The starting design is a nanobody (VHH) modelled against an acylphosphatase from Weissella. Its CDR1 lies along a target strand, while CDR2 and CDR3 reach across to a neighbouring acidic helix. Residues are numbered sequentially along each chain, with no antibody numbering scheme.

Target: MTIQAIQVQVTGRVQGVGFRYFVKLEAKRLGLVGSATNQADGSVLALAQGEETVLADFIDFLTHRQPAPYGRVDAVQQKIVAVNPQLTRFETH

Starting design: QVQLQESGGGLVQAGGSLKLSCTASGLTNQVLNMGWFRQIARKKREFVASISALSGRTNYLDSVKGRFIISRDDAKNTLYLQMNSLKPEDTAVYYCAAARSLRLSTRPEDYDYWGQGTQVTVSS

Here is the predicted structure of the unmutated complex.
Amino acid sequence: MTIQAIQVQVTGRVQGVGFRYFVKLEAKRLGLVGSATNQADGSVLALAQGEETVLADFIDFLTHRQPAPYGRVDAVQQKIVAVNPQLTRFETH
Amino acid sequence: QVQLQESGGGLVQAGGSLKLSCTASGLTNQVLNMGWFRQIARKKREFVASISALSGRTNYLDSVKGRFIISRDDAKNTLYLQMNSLKPEDTAVYYCAAARSLRLSTRPEDYDYWGQGTQVTVSS
Repeated sequence: MTIQAIQVQVTGRVQGVGFRYFVKLEAKRLGLVGSATNQADGSVLALAQGEETVLADFIDFLTHRQPAPYGRVDAVQQKIVAVNPQLTRFETH
Repeated sequence: QVQLQESGGGLVQAGGSLKLSCTASGLTNQVLNMGWFRQIARKKREFVASISALSGRTNYLDSVKGRFIISRDDAKNTLYLQMNSLKPEDTAVYYCAAARSLRLSTRPEDYDYWGQGTQVTVSS
């Protein structure tokens, strides 16, 4: 079992529509730790840390499920980042 | 836009080797699972090999295990397929493919981006 970490840039109509709340709910359901943070350019930057298969489920969620009924995810871009062993929960900022 | 371009195909005698390359452009720091598929004319594309972006874990078609080696060089955005001990039944057009999904897959429908293909012909 190997813990990995990804940084995910989510673009679209993703601020002011409850998007980070839905992301936090799904991350907690999946057992991921990390954060979802509003960015000045209108995007959301998510950090997610967990097992590879769970991270794959998280990306599928962000890409396909459109969880905010008044929002819209237009693009999801992910990259690998270093694991932070101090993370213990998923937070929104 | 992500674009994939294969190279390294050609004609080789049975028992020989070839190394295929696939260069990816337009990635914008995105990580993608990647794989190789092959197609004999008018047949379905057949899975050959795949490699995970997160862990580097690999899958192979059973008939190529031990003969083919998938690898990637992330600094060059290049995927490779080293093909050894080639047989006439390996003759096909080989396609490079990439997927935004981080779930490693053997199914062509799970891949979002495809190259134009490179012909490999193995003579007896």

In CDR1, Val31 hydrogen bonds through its backbone to the target's Gln78 and packs along Gln78, Lys79 and Ile80. In CDR2, Ser52, Ser55 and Arg57 converge on target Glu52, with Leu54 packed alongside. In CDR3, the Arg100 backbone bonds to target Gln78, Leu102 rests on the helix, and Ser101 and Arg103 engage its aspartates. All structures and binding effects here are model predictions, and experiments might show otherwise.

The first variant, S101R, is predicted to impair binding. Ser101 in CDR3 hydrogen bonds to the target's Asp60, and with arginine there the complex has no reliable placement. A positive charge looks attractive beside an aspartate, but this long side chain may not fit where serine does.

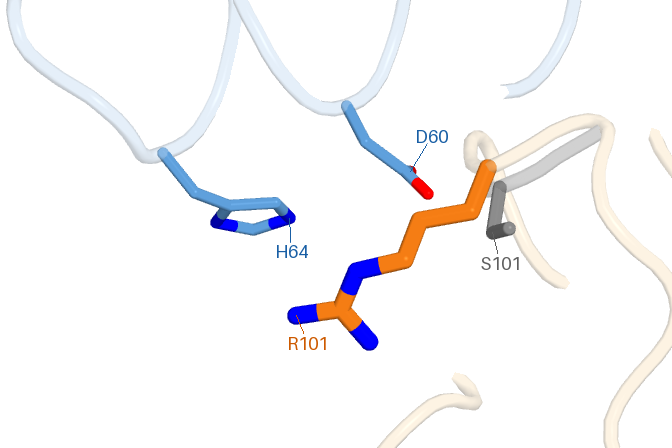
S101R near target Asp60 and His64, with the old side chain gray, the new one orange and target residues blue. The close-ups each come from a single predicted structure, whose polar contacts are dashed; the text counts only contacts that most of the models share.

L54Q is predicted to be strongly deleterious. The binder's Leu54 packs against target Glu52, Leu55 and Ile80, and its backbone bonds to Gln4. The glutamine variant cannot be placed with confidence, plausibly because a polar amide is a poor partner for this largely nonpolar patch.

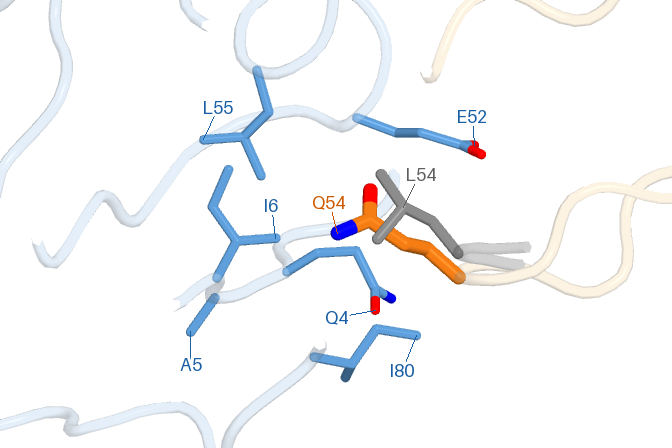
L54Q with target Gln4, Ala5, Ile6, Glu52, Leu55 and Ile80.

With R103Q, predicted affinity is lower. Arg103 in CDR3 forms salt bridges with target Asp57 and Asp60, whereas the variant has no dependable binding geometry. Glutamine probably gives up the charge pairing without offering enough in exchange.

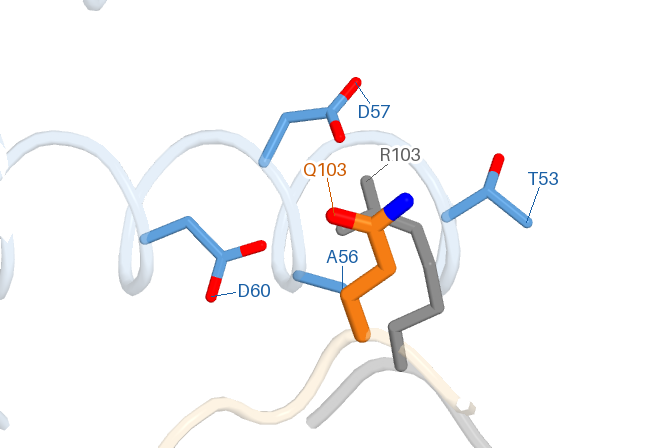
R103Q beside target Thr53, Ala56, Asp57 and Asp60.

L54I/L102I is predicted to bind much worse, and its position on the target is uncertain. Leu54 normally packs by target Leu55 and Ile80, and Leu102 on Ala56 and Ile59. Isoleucine is just as hydrophobic but branches closer to the backbone, so shape may matter, although either substitution could be responsible.

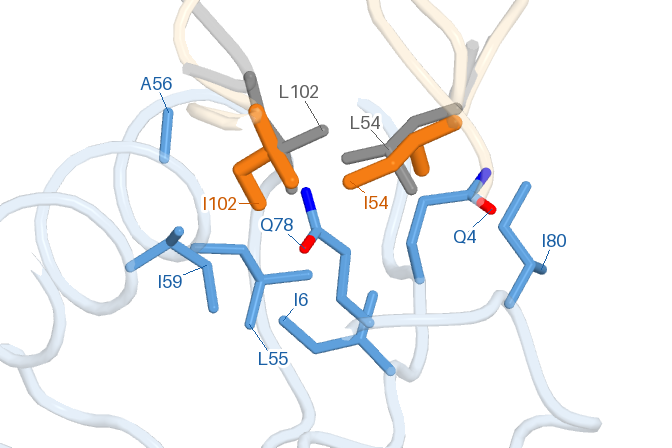
L54I/L102I with target Gln4, Ile6, Leu55, Ala56, Ile59, Gln78 and Ile80.

L54D is predicted to destabilize the complex greatly. No trustworthy arrangement replaces the leucine's packing. Aspartate would bring a negative charge next to target Glu52 and the nonpolar Leu55 and Ile80, probably combining repulsion with the cost of stripping water from a carboxylate.

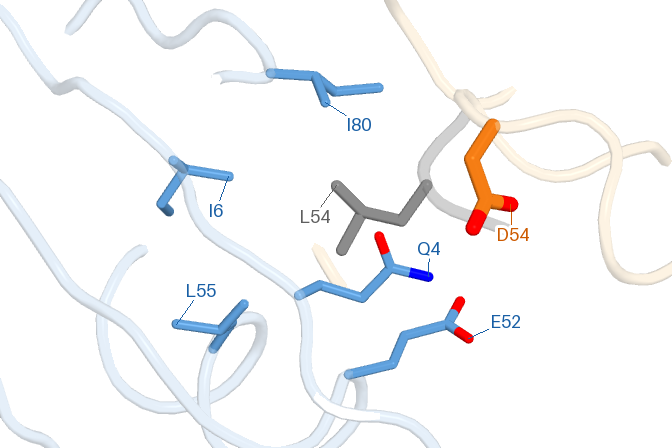
L54D, laid onto the earlier design's pose, with target Gln4, Ile6, Glu52, Leu55 and Ile80.

S101D is predicted to be deleterious, leaving the docking in doubt. It replaces the hydroxyl that bonds to target Asp60 with a like charge. Since arginine also fares poorly here, the position may suit a small, neutral side chain better than either charge.

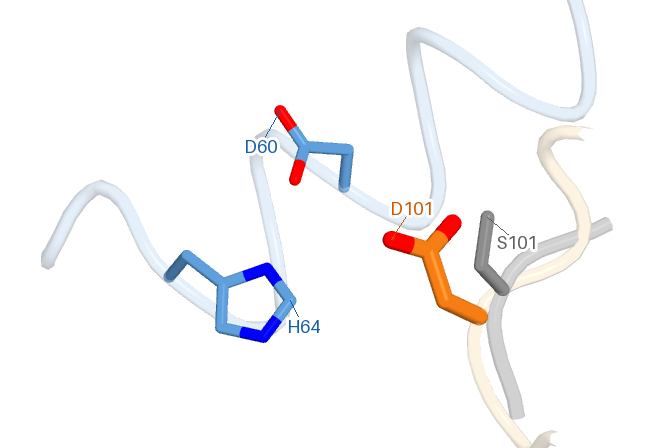
S101D near target Asp60 and His64.

Predicted affinity is far lower for S55Y. Ser55 in CDR2 hydrogen bonds to target Glu52, and the variant finds no convincing fit. Tyrosine keeps a hydroxyl but carries it at the far end of a bulky ring, likely out of position for the same bond.

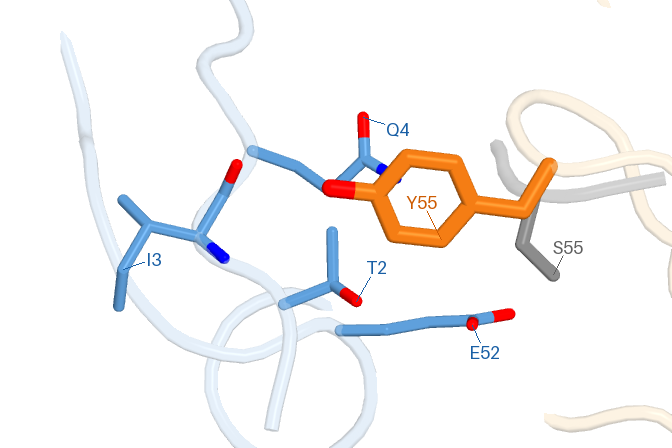
S55Y, laid onto the earlier design's pose, with target Thr2, Ile3, Gln4 and Glu52.

V31L is predicted to improve binding and becomes the running best. Leu31 keeps a backbone bond to target Gln78 and packs on Gln78 and Ile80, but no longer on Lys79. The backbone-to-backbone pairing with Gln78 passes to the binder's Asn29. Elsewhere, Leu54 trades target Leu55 and Ile80 for Ala56, and Arg100 loses its bond to Gln78. These mixed changes do not clearly explain the gain.

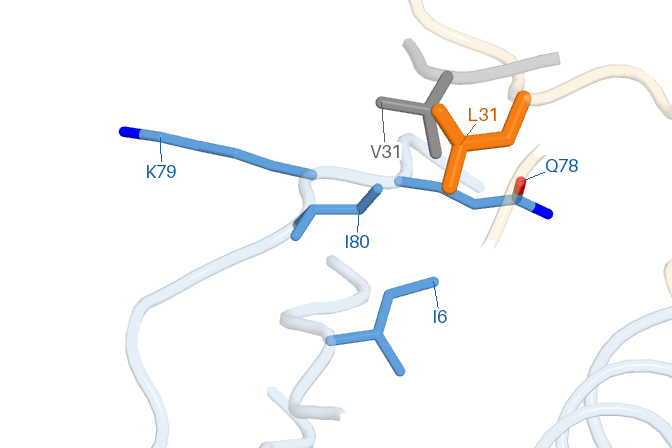
V31L against target Ile6, Gln78, Lys79 and Ile80.

On this Leu31 background, L102S is predicted to impair binding severely. Ser102 still touches target Ala56 and adds hydrogen bonds to Asp60, but loses the packing on Ile59. The nanobody shifts: Asn29 pairs with target Val76 instead of Gln78, and Leu31 lets go of Gln78. The leucine seems to be an anchor that new polar contacts cannot replace.

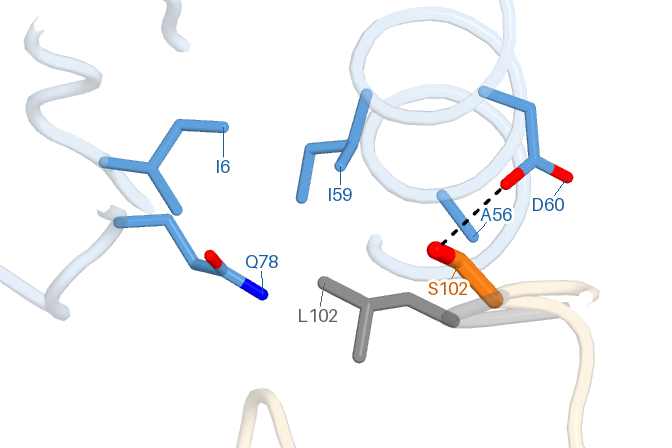
L102S with target Ile6, Ala56, Ile59, Asp60 and Gln78.

L102H is also predicted to bind much worse, with no credible docked structure. Histidine restores bulk, but its flat, polar ring is probably a poor match for target Ala56 and Ile59, where leucine packs.

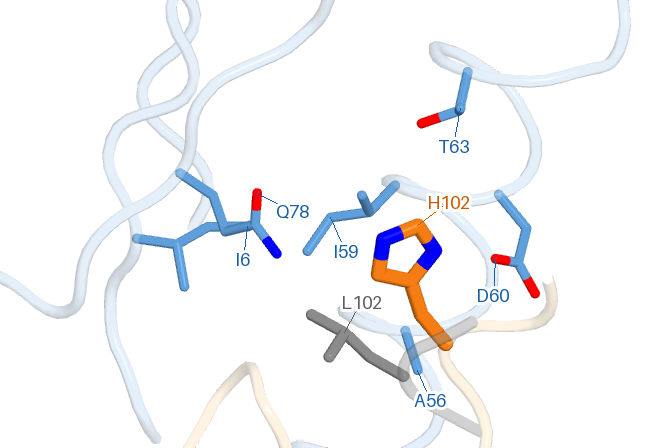
L102H with target Ile6, Ala56, Ile59, Asp60, Thr63 and Gln78.

R57P is predicted to be highly deleterious. It removes the CDR2 arginine that forms a salt bridge with target Glu52, and the placement becomes unreliable. Proline also restricts the backbone and lacks an amide hydrogen, so lost charge and a distorted loop are both possible causes.

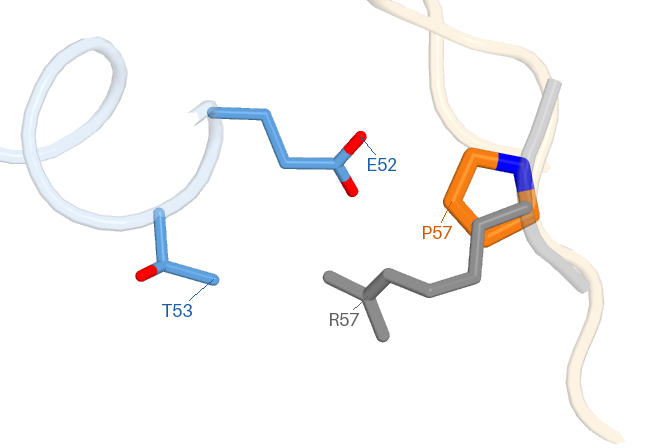
R57P near target Glu52 and Thr53.

For L54V, predicted affinity is lower. In the running best, Leu54 packs on target Glu52 and Ala56; valine keeps Glu52 but exchanges Ala56 for Gln4 and Ile6. A shorter hydrophobic side chain can evidently still dock, though it may fill the space between helix and strand less well.

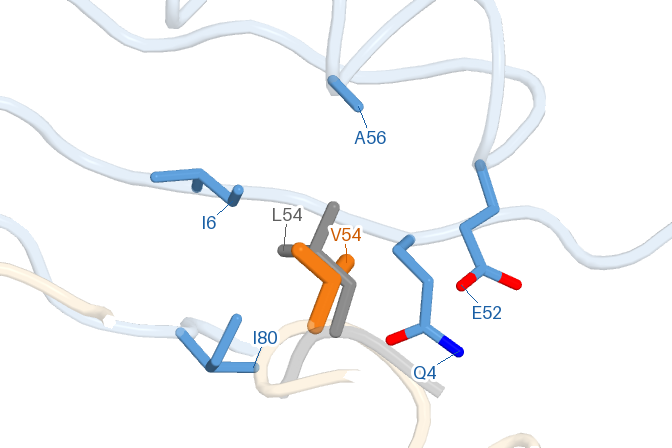
L54V with target Gln4, Ile6, Glu52, Ala56 and Ile80.

S55I/S101Y is predicted to destabilize the complex markedly, and no clear binding mode emerges. The binder loses the serine hydroxyls that bond to target Glu52 and Asp60, and both replacements are bulkier. This agrees with earlier results at each position, but their separate contributions are unknown.

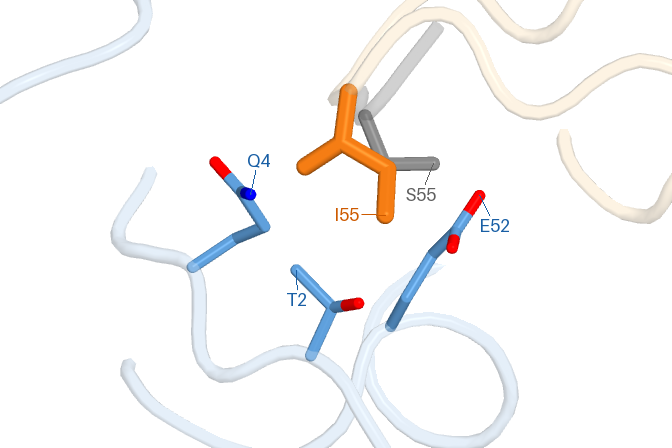
S55I, laid onto the earlier design's pose, with target Thr2, Gln4 and Glu52.

Q30S/L31S is predicted to be beneficial and takes over as the running best. Gln30 only grazes target Gln78, and Ser30 likewise just brushes the strand. Ser31 gives up leucine's packing on Gln78 and Ile80, but packs on Lys79, restores backbone pairing with Gln78 and hydrogen bonds to the Ile80 backbone. The binder's Asn29 swaps its Gln78 pairing for a bond to Lys79, while Leu54 leaves Ala56 and regains Gln4 and Leu55. A small hydroxyl plausibly suits the strand's exposed backbone, although this variant cannot divide the credit between the serines.

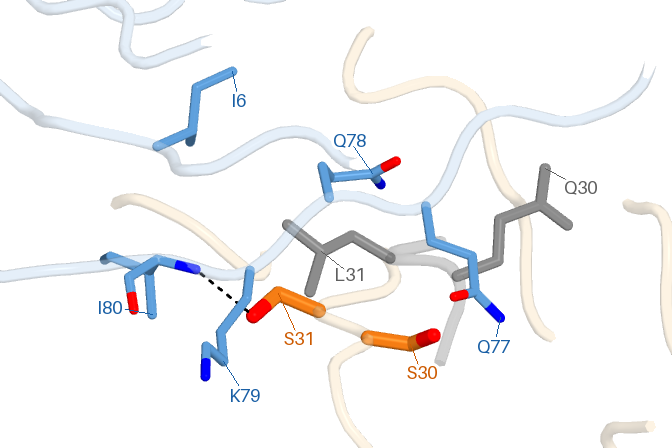
Q30S/L31S along target Ile6, Gln77, Gln78, Lys79 and Ile80.

L54T/L102P is predicted to bind far worse than this new running best, and cannot be positioned reliably. Leu54 had been packing on target Gln4, Glu52, Leu55 and Ile80, and Leu102 on Ile6, Ala56, Ile59 and Gln78. Threonine is shorter and more polar, and proline constrains the loop; either could undo that packing.

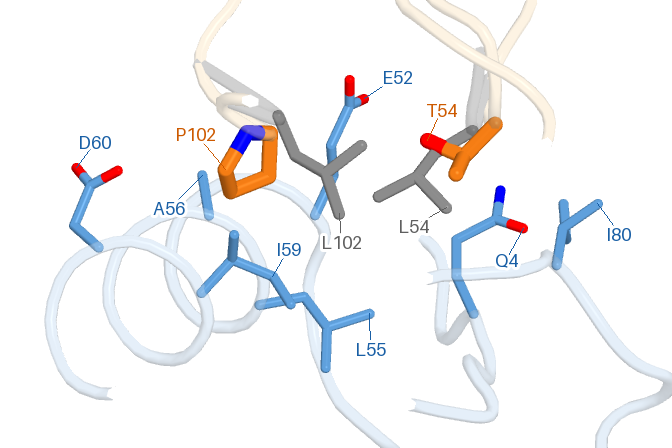
L54T/L102P, laid onto the earlier design's pose, with target Gln4, Glu52, Leu55, Ala56, Ile59, Asp60 and Ile80.

S31I is predicted to impair binding sharply. Ile31 retains backbone pairing with target Gln78 and packs from Gln78 to Ile80, but loses the additional bond to Gln78 and the bond to the Ile80 backbone. The binder's Asn29 also releases Lys79, and Leu102 releases Gln78. With Ser30 unchanged, this suggests that serine's hydrogen bonding at position 31 is worth more than isoleucine's packing.

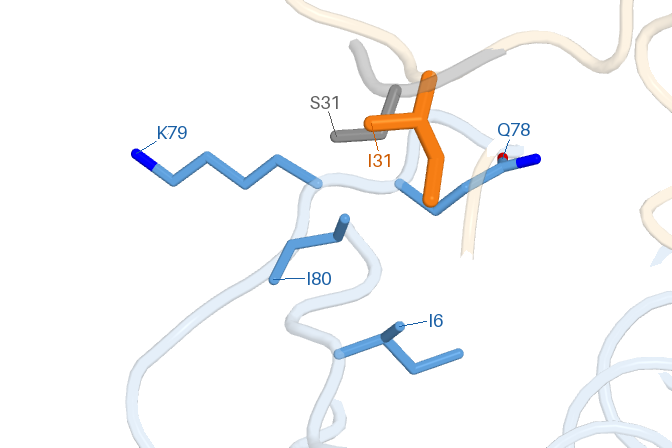
S31I against target Ile6, Gln78, Lys79 and Ile80.

With L102Y, predicted affinity is much lower. Tyrosine packs on target Ala56, Ile59 and Asp60 and makes a backbone bond to Asp60, but loses leucine's contacts with Ile6 and Gln78. The nanobody moves, bringing Asn29 to the target's Val76 backbone and breaking Ser31's bonds to Gln78. The ring may be too large to sit between helix and strand without displacing CDR1.

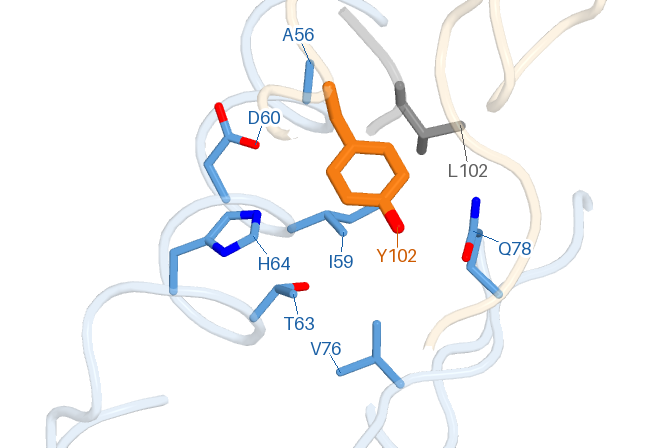
L102Y with target Ala56, Ile59, Asp60, Thr63, His64, Val76 and Gln78.

R103Y is predicted to stabilize the complex and is carried forward. The salt bridges to target Asp57 and Asp60 give way to packing on Ala56, Asp57 and Asp60 and a hydrogen bond to Asp57, while the binder's Asn29 loses its bond to Lys79. Positive charge therefore seems dispensable here. Tyrosine's broad ring may cover the helix in a way that the smaller glutamine cannot.

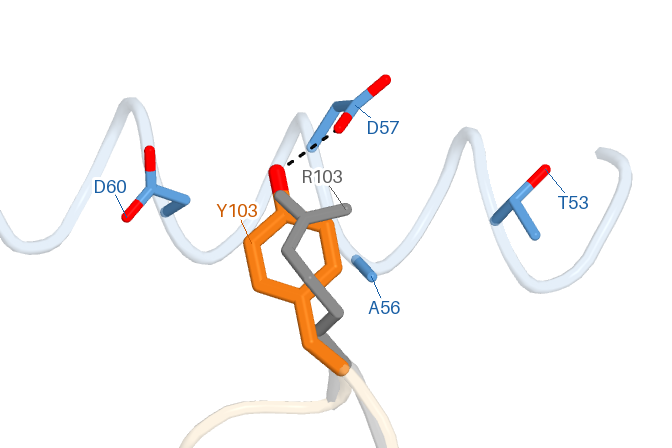
R103Y beside target Thr53, Ala56, Asp57 and Asp60.

This variant is the overall best, carrying Q30S/V31S/R103Y relative to the start. It is predicted to bind far better than the starting design, and its interface is modelled with confidence.

Final design: QVQLQESGGGLVQAGGSLKLSCTASGLTNSSLNMGWFRQIARKKREFVASISALSGRTNYLDSVKGRFIISRDDAKNTLYLQMNSLKPEDTAVYYCAAARSLYLSTRPEDYDYWGQGTQVTVSS

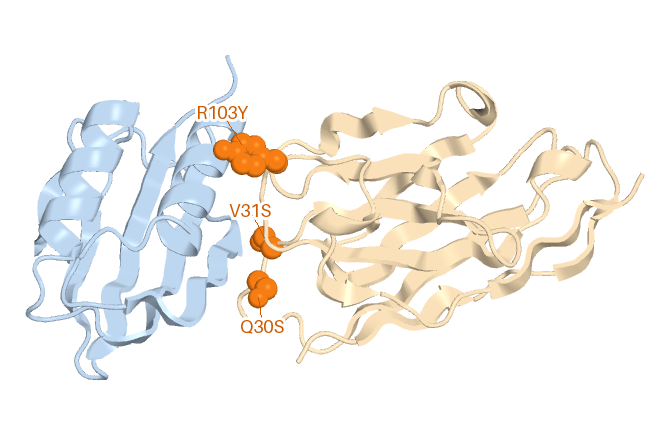
The final complex, with the target pale blue, the binder pale orange and side chains that differ from the start as orange spheres.

Along the target strand from Gln77 to Ile80, the predictions favor hydrogen bonding. Binder residues 28 to 30 bond to Gln77, and the backbones of Ser31 and Arg100 bond to Gln78. Position 31 does best as a serine that also reaches the Ile80 backbone, tested alongside Ser30. Leucine there is predicted to improve on valine, but isoleucine falls well short of serine.

Between the target's strands and helix, the predictions favor leucine at binder positions 54 and 102. Leu54 covers Gln4, Ile6, Glu52, Leu55 and Ile80, and Leu102 covers Ala56, Ile59 and Gln78. Every variant replacing either is predicted to bind worse, so polar, charged, shorter or aromatic substitutes look risky.

On the acidic helix, they favor keeping the binder's Ser55 and Arg57 around target Glu52, together with the untested Ser52, and avoiding bulk at 55 or proline at 57. Position 101 is best left as serine rather than given a large or charged side chain, although its bond to Asp60 is not evident in the final model. At position 103, the predictions favor a tyrosine that lies across target Ala56, Asp57 and Asp60 and bonds to Asp57, even over a charge-matched arginine.